Edits to a minibinder against tRNA-specific adenosine deaminase 2

The target was tRNA-specific adenosine deaminase 2 from Pancrustacea.

Target sequence: MEKKEEFMEAAFEQAREALAAGEVPVGCVFVYRDKVIARGRNSVNETHNATRHAEMNCVDGTLVWCRERGEDHCAVFRNVSVYVTVEPCGMCADALGQLGVSDLVFGCSNDRFGGCGSVVDVPKLYGHQYAIEKGVRAGDAVHLLKEFYKGENPNAPTDKAKRKT

Starting binder sequence: DDDDDDEFNEAFKEQLEYMLKELRSLIKNFNFPEDIVKYLKDLEEKVEKLIKEFDKKDKEKRKKEFKKILKAFTAFIVEIYEEKNAQ

Modelled complex:
């Protein structure tokens, strides 16, 4: 219980860093044997790489962590718990399943691109076995998202309304 | 409420459009070998065709095609990350 709170706070620290960097404020940590082994934030705009979501940056960090220690990354991922402030998109939800992570904890829903039930249920679609806990500090995650969209465009609408600009 | 089916179909179409943007970004912003570029362009074409035919096919066929495409895209992305770190 208290360790989960620490890990989720570490994910929120990453989300706040994304906000400060002008990115959508999503933060993620990967936890292995009760230790954070990778931290990642959304960096899509800064890297010009659409795949650089917080989760994928943690995948990269975990692969580096494994290489530096001579650990078998397949074995490590099977024992990774994922903490992310916002529901993973479809690609990330499937990537976590293909890597075989143990469980996923996320904050608020991703109503536009959510892959763990909001838009499509990717784990169910493929039979991915990782356990999911949702809604953990969802209000805090929503608050950060609202601050991001207020800062860029205080009245910014959904993606569908972007067509007007 | 019958409107749920229409929204569900729209959600899949939006997911495909999002994936298409990601594929185009990868092709544009990376210097992949020719074989990889051809693979990604073939996948892009499949996504474009599914979007175009979306309203003409039944829901179960579109879901099945979506599953194949997403799995192929995700497997490619995971493999690229693994190859980067195998060095």

Every structure and outcome described here was predicted, and none rests on a binding measurement.

The first mutant combined the binder edits N29H and F73W. N29 in helix 1 had no steady target contact, while F73 in helix 3 rested against target M91. It was expected to be a far weaker binder than the starting design, which remained the baseline. No reliable bound arrangement emerged. Tryptophan may have been too bulky beside M91, although its effect could not be separated from that of N29H.

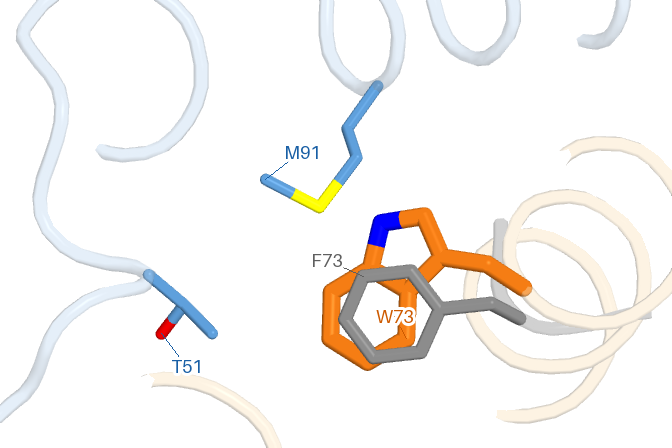
Binder edit F73W beside target T51 and M91, with the old side chain in gray, the new one in orange and target residues in blue. The close-ups each come from a single predicted structure, whose polar contacts are dashed; the discussion ignores those that don't recur across predictions.

The next mutant paired F12I with E82Q. F12 in helix 1 lacked a steady contact, whereas E82 in helix 3 touched target L63 and hydrogen-bonded to target H73. A far weaker binder was predicted, and both edits were dropped. The mutant could not be placed on the target with confidence, so a need for negative charge near H73 was only one possible explanation.

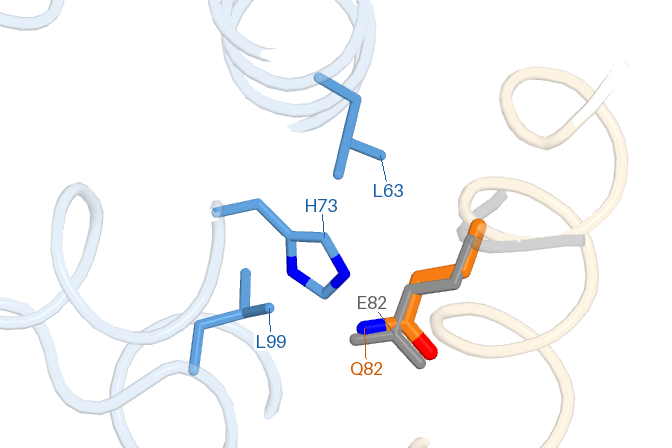
Binder edit E82Q with target L63, H73 and L99.

E82Q was then combined with L70M, which replaced a helix 3 leucine lying against target G90, V122 and Y126. This mutant was expected to be a weaker binder and was discarded. Its placement was again uncertain. The shared E82Q edit was a plausible cause of both declines, but flexible methionine may also have fitted less well than branched leucine.

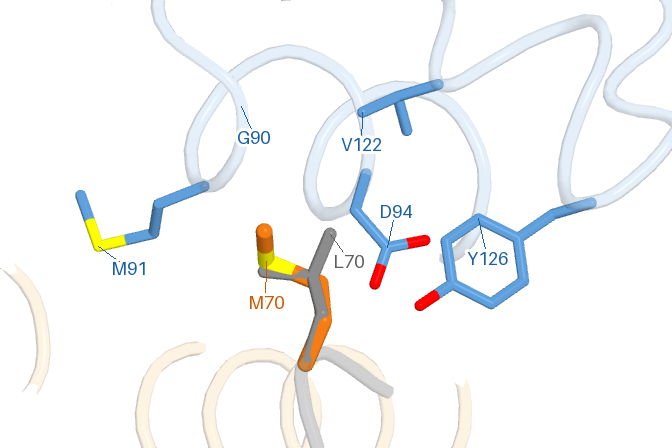
Binder edit L70M among target G90, M91, D94, V122 and Y126.

E22Q and V37L followed. E22 in helix 1 touched target A50, and V37 in helix 2 had no lasting contact. The mutant was expected to be a stronger binder and became the baseline. Q22 hydrogen-bonded to the A50 backbone and also reached target T51, while L37 stayed off the interface. Binder Y18 gained contact with target H53, and binder S25 bonded to the backbone of target H48. Unlike glutamate, glutamine can donate a hydrogen bond, which probably suited this loop, though a contribution from L37 was not excluded.

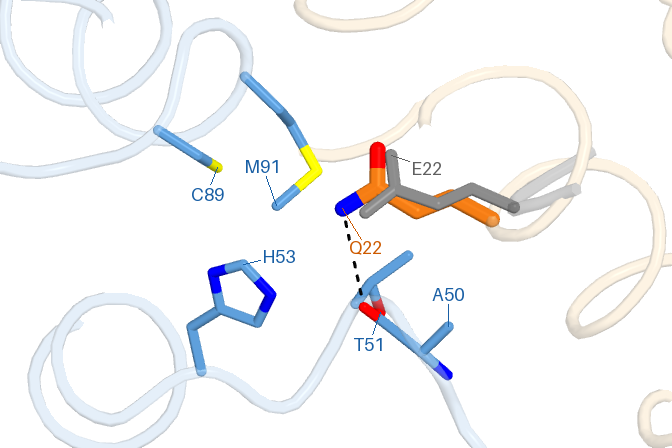
Binder edit E22Q near target A50, T51, H53 and M91.

The next edits, Y18E and Y81M, replaced two tyrosines. Y18 in helix 1 hydrogen-bonded to target H53 and touched target F113, while Y81 in helix 3 lay against target R52, M56 and D60. A stronger binder was expected, and both edits were carried forward. E18 kept only the F113 contact, and M81 met target M56, V59 and D60. Binder Q22 gained contact with target M91, while S25 lost its bond. Methionine may have settled more readily against the nonpolar M56 and V59, but neither edit was tested alone.

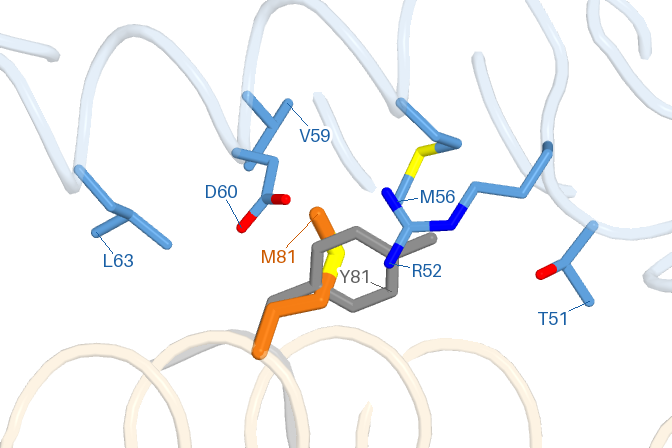
Binder edit Y81M with target R52, M56, V59 and D60.

E82F and N85Y altered the end of helix 3. Both original residues touched target L63, with E82 hydrogen-bonding to target H73 and N85 to target R67. The result was expected to be a weaker binder, leaving the baseline unchanged. F82 contacted target L63, H73 and L99, and Y85 contacted target D60, L63 and V64. The hydrogen bonds disappeared, as did the contact between binder V78 and target L99. Added aromatic surface apparently did not make up for these losses.

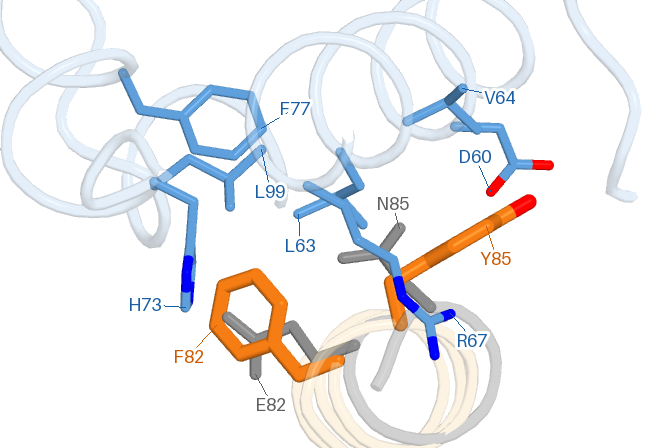
Binder edits N85Y and E82F with target D60, L63, V64, R67, H73 and L99.

Q15K and Q22K put two lysines in helix 1. Q15 had hydrogen-bonded to the backbone of target G90 and F113, and Q22 to that of target A50. The prediction was for a far weaker binder, and neither edit was kept. No dependable complex was obtained. Long, charged side chains may have been poor substitutes for amides so close to the target backbone.

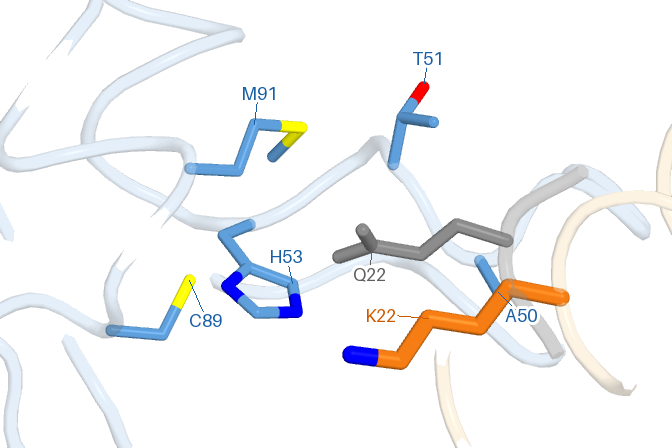
Binder edit Q22K near target A50, T51 and M91, with the mutant laid onto the earlier design's pose.

Also in helix 1, E14I and L26V replaced a glutamate that formed a salt bridge with target R112 and a leucine that touched target T51. Predicted binding was about the same, and the baseline was retained. I14 lay against target F113, while V26 only grazed T51. Either the salt bridge mattered little or the new nonpolar contact offset its loss.

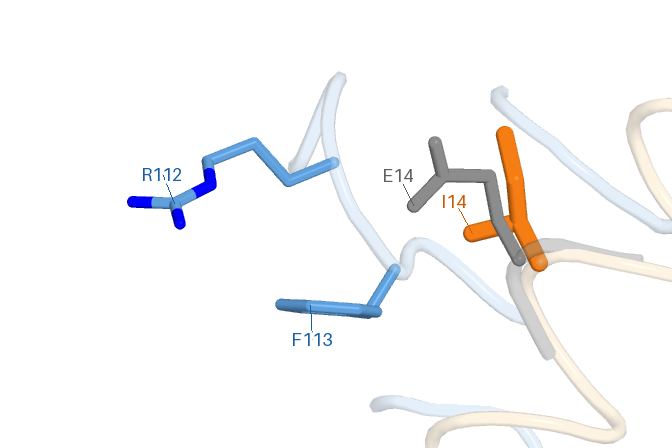
Binder edit E14I beside target R112 and F113.

Another mutant carried F8L and N85H. F8 in helix 1 brushed target V120, and N85 touched target L63 and bonded to target R67. It was expected to be a comparable binder and was not adopted. L8 had no steady contact, whereas H85 hydrogen-bonded to target D60 and R67, and binder K84 gained a salt bridge with D60. Histidine preserved the link to R67 that tyrosine had lost, which may explain why it was tolerated.

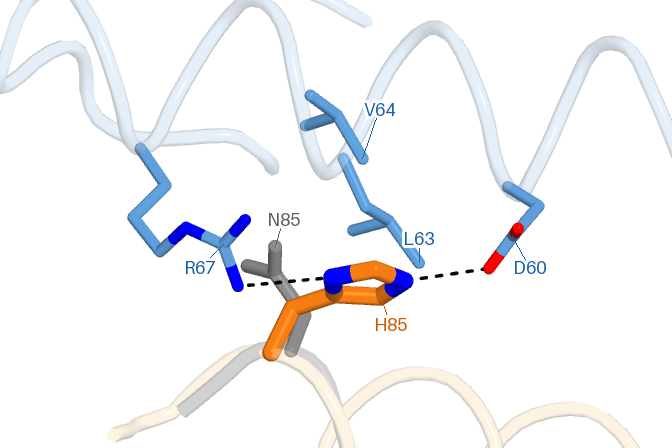
Binder edit N85H with target D60, L63, V64 and R67.

A11L and A75T enlarged two alanines. A11 in helix 1 only just reached target V119, and A75 in helix 3 made similarly faint contact with target Q98. Expected to be a stronger binder, this mutant became the baseline. L11 still only skimmed V119, but T75 formed a hydrogen bond to Q98. The new hydroxyl offered the more visible explanation, although leucine could also have contributed.

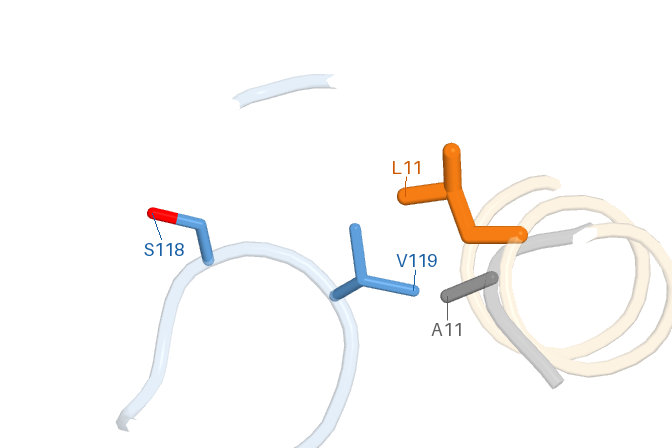
Binder edit A11L beside target S118 and V119.

L70F and I77L changed the middle of helix 3, where L70 sat against target G90 and Y126 and I77 lightly touched target T51, M56 and M91. This pair was expected to give a weaker binder and was set aside. F70 added contact with M91, and L77 engaged its neighbors more fully. However, binder F73 lost target M91, binder T74 lost target Q98, and binder K67 lost its bond to the backbone of target L125. Crowding around M91 may have displaced the helix.

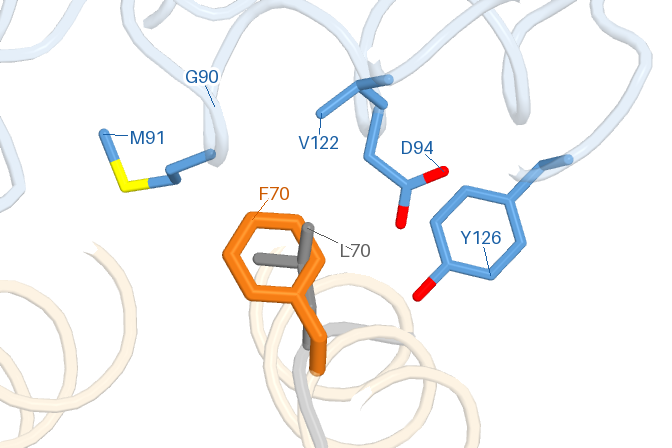
Binder edit L70F among target G90, M91, D94, V122 and Y126.

E18V and F66L came next. E18 touched target F113, and F66 in helix 3 rested on target L125. A weaker binder was expected, so the baseline stood. V18 kept the F113 contact, but L66 left L125 and merely brushed target Y126. Binder K67 again lost its bond to L125, and binder T74 its contact with target Q98. Leucine may have been too short to support this part of the interface, though valine's low helix propensity was another possible cause.

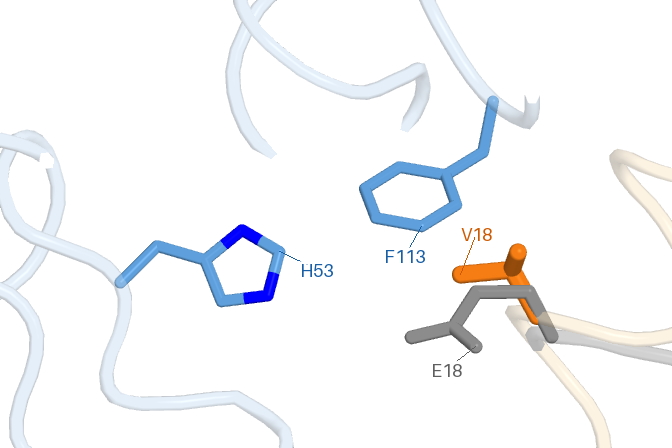
Binder edit E18V with target H53 and F113.

In helix 1, L11P and L26K replaced a leucine that skimmed target V119 and another that lay against target T51. The mutant was expected to be a weaker binder and was not retained. P11 contacted V119, and K26 still touched T51 but brought a positive charge close to target R52. Charge repulsion and distortion of the helix by proline were both plausible reasons.

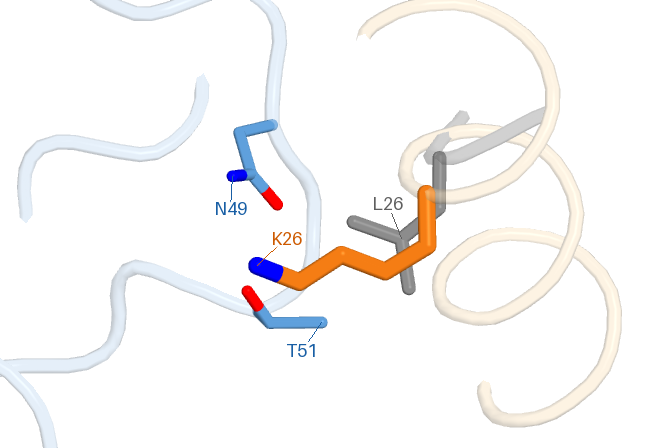
Binder edit L26K beside target N49 and T51.

F8M was paired with E82P. F8 made glancing contact with target V119, while E82 touched target L63 and hydrogen-bonded to target H73. The edits were expected to produce a far weaker binder and were dropped. M8 behaved much like F8, but P82 lost H73 and only grazed target D60 and L63. Binder M81 also lost its contacts with target M56, V59 and D60. Proline lacks the backbone hydrogen needed for helical bonding and probably disturbed the end of helix 3.

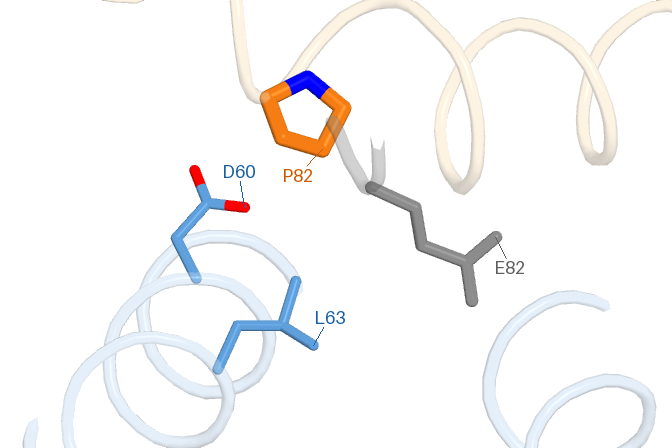
Binder edit E82P near target D60 and L63, with the old binder laid onto the new pose.

Q15Y and K28R both fell in helix 1. In this baseline Q15 touched target V119 and V120, and K28 had no steady partner on the target. The mutant was expected to be a stronger binder, and both edits entered the baseline. Y15 lay against target G90 and F113 and hydrogen-bonded to the backbone of target M91, while binder L70 gained contact with target D94. R28 remained off the interface. Tyrosine's combination of a ring and a hydroxyl was the likelier cause, although it was not tested separately.

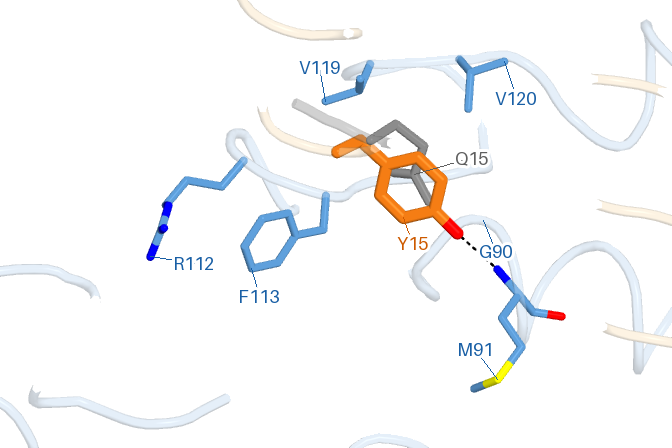
Binder edit Q15Y with target G90, M91, F113, V119 and V120.

E14D and K71L were then introduced. E14 formed the salt bridge with target R112, and K71 in helix 3 touched target Y126 and hydrogen-bonded to it through the binder backbone. Little change in binding was expected, and the baseline was kept. D14 lost the bridge and only brushed target F113. L71 preserved both interactions with Y126, suggesting that they did not depend on lysine's charge.

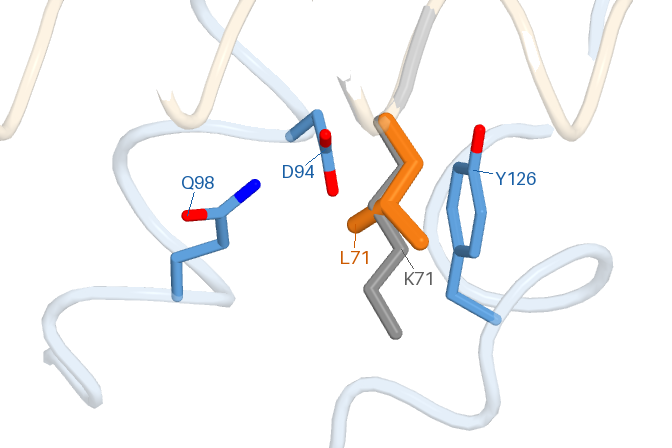
Binder edit K71L with target D94, Q98 and Y126.

E14D was also combined with T74V. T74 in helix 3 hydrogen-bonded to target D94 and touched target A95 and Q98. This mutant was expected to bind about as well as the baseline and was not carried forward. D14 again lacked the salt bridge, and V74 contacted target M91, D94 and A95 without a hydrogen bond. Since valine resembles threonine in shape, fit seemed to matter more here than the hydroxyl.

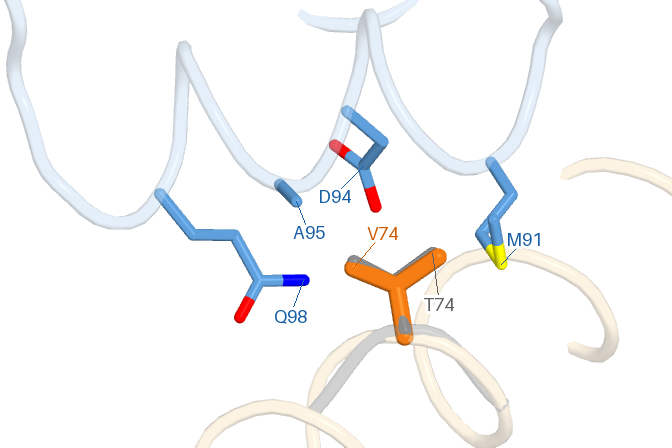
Binder edit T74V with target M91, D94, A95 and Q98.

The best design overall carried A11L, Q15Y, Y18E, E22Q, K28R, V37L, A75T and Y81M. It was expected to be a far stronger binder than the starting design, and its interface was predicted with confidence.

Final binder sequence: DDDDDDEFNELFKEYLEEMLKQLRSLIRNFNFPEDILKYLKDLEEKVEKLIKEFDKKDKEKRKKEFKKILKAFTTFIVEIMEEKNAQ

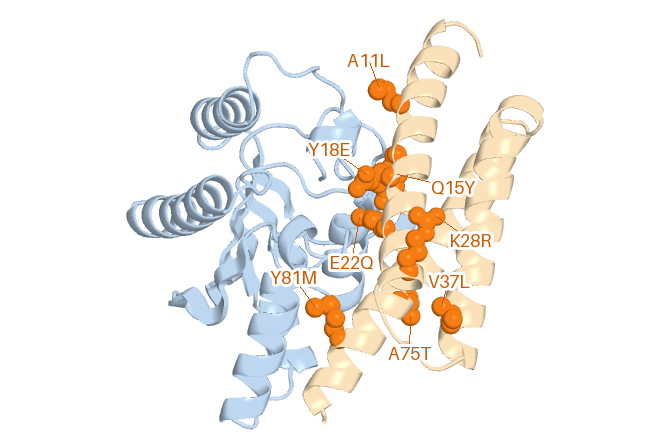
The whole final complex, with the target in pale blue, the binder in pale orange and the side chains that differ from the start as orange spheres.

Taken together, the predictions favored a nonpolar face on binder helix 3, bordered by hydrogen bonds. Binder F66 and L70 covered target V120, V122, L125 and Y126, F73 met target M91, V78 met target A95 and L99, and a flexible methionine at 81 lay against target M56 and V59. Alongside them, the preferred residues were a small branched side chain at 74, threonine at 75 for target Q98, glutamate at 82 for target H73, and asparagine or histidine at 85 for target R67. On helix 1, the predictions favored tyrosine at 15 and glutamine at 22, each combining close packing with a hydrogen bond to the target backbone. The salt bridge at binder position 14 and the charge at 71 appeared dispensable.

The predictions disfavored mutants with proline in either contacting helix, lysine at binder positions 15, 22 or 26, larger rings at 70 or 73, or leucine at 66, as well as every mutant that replaced L70 or E82. Because all edits came in pairs, these preferences for individual positions remained inferences.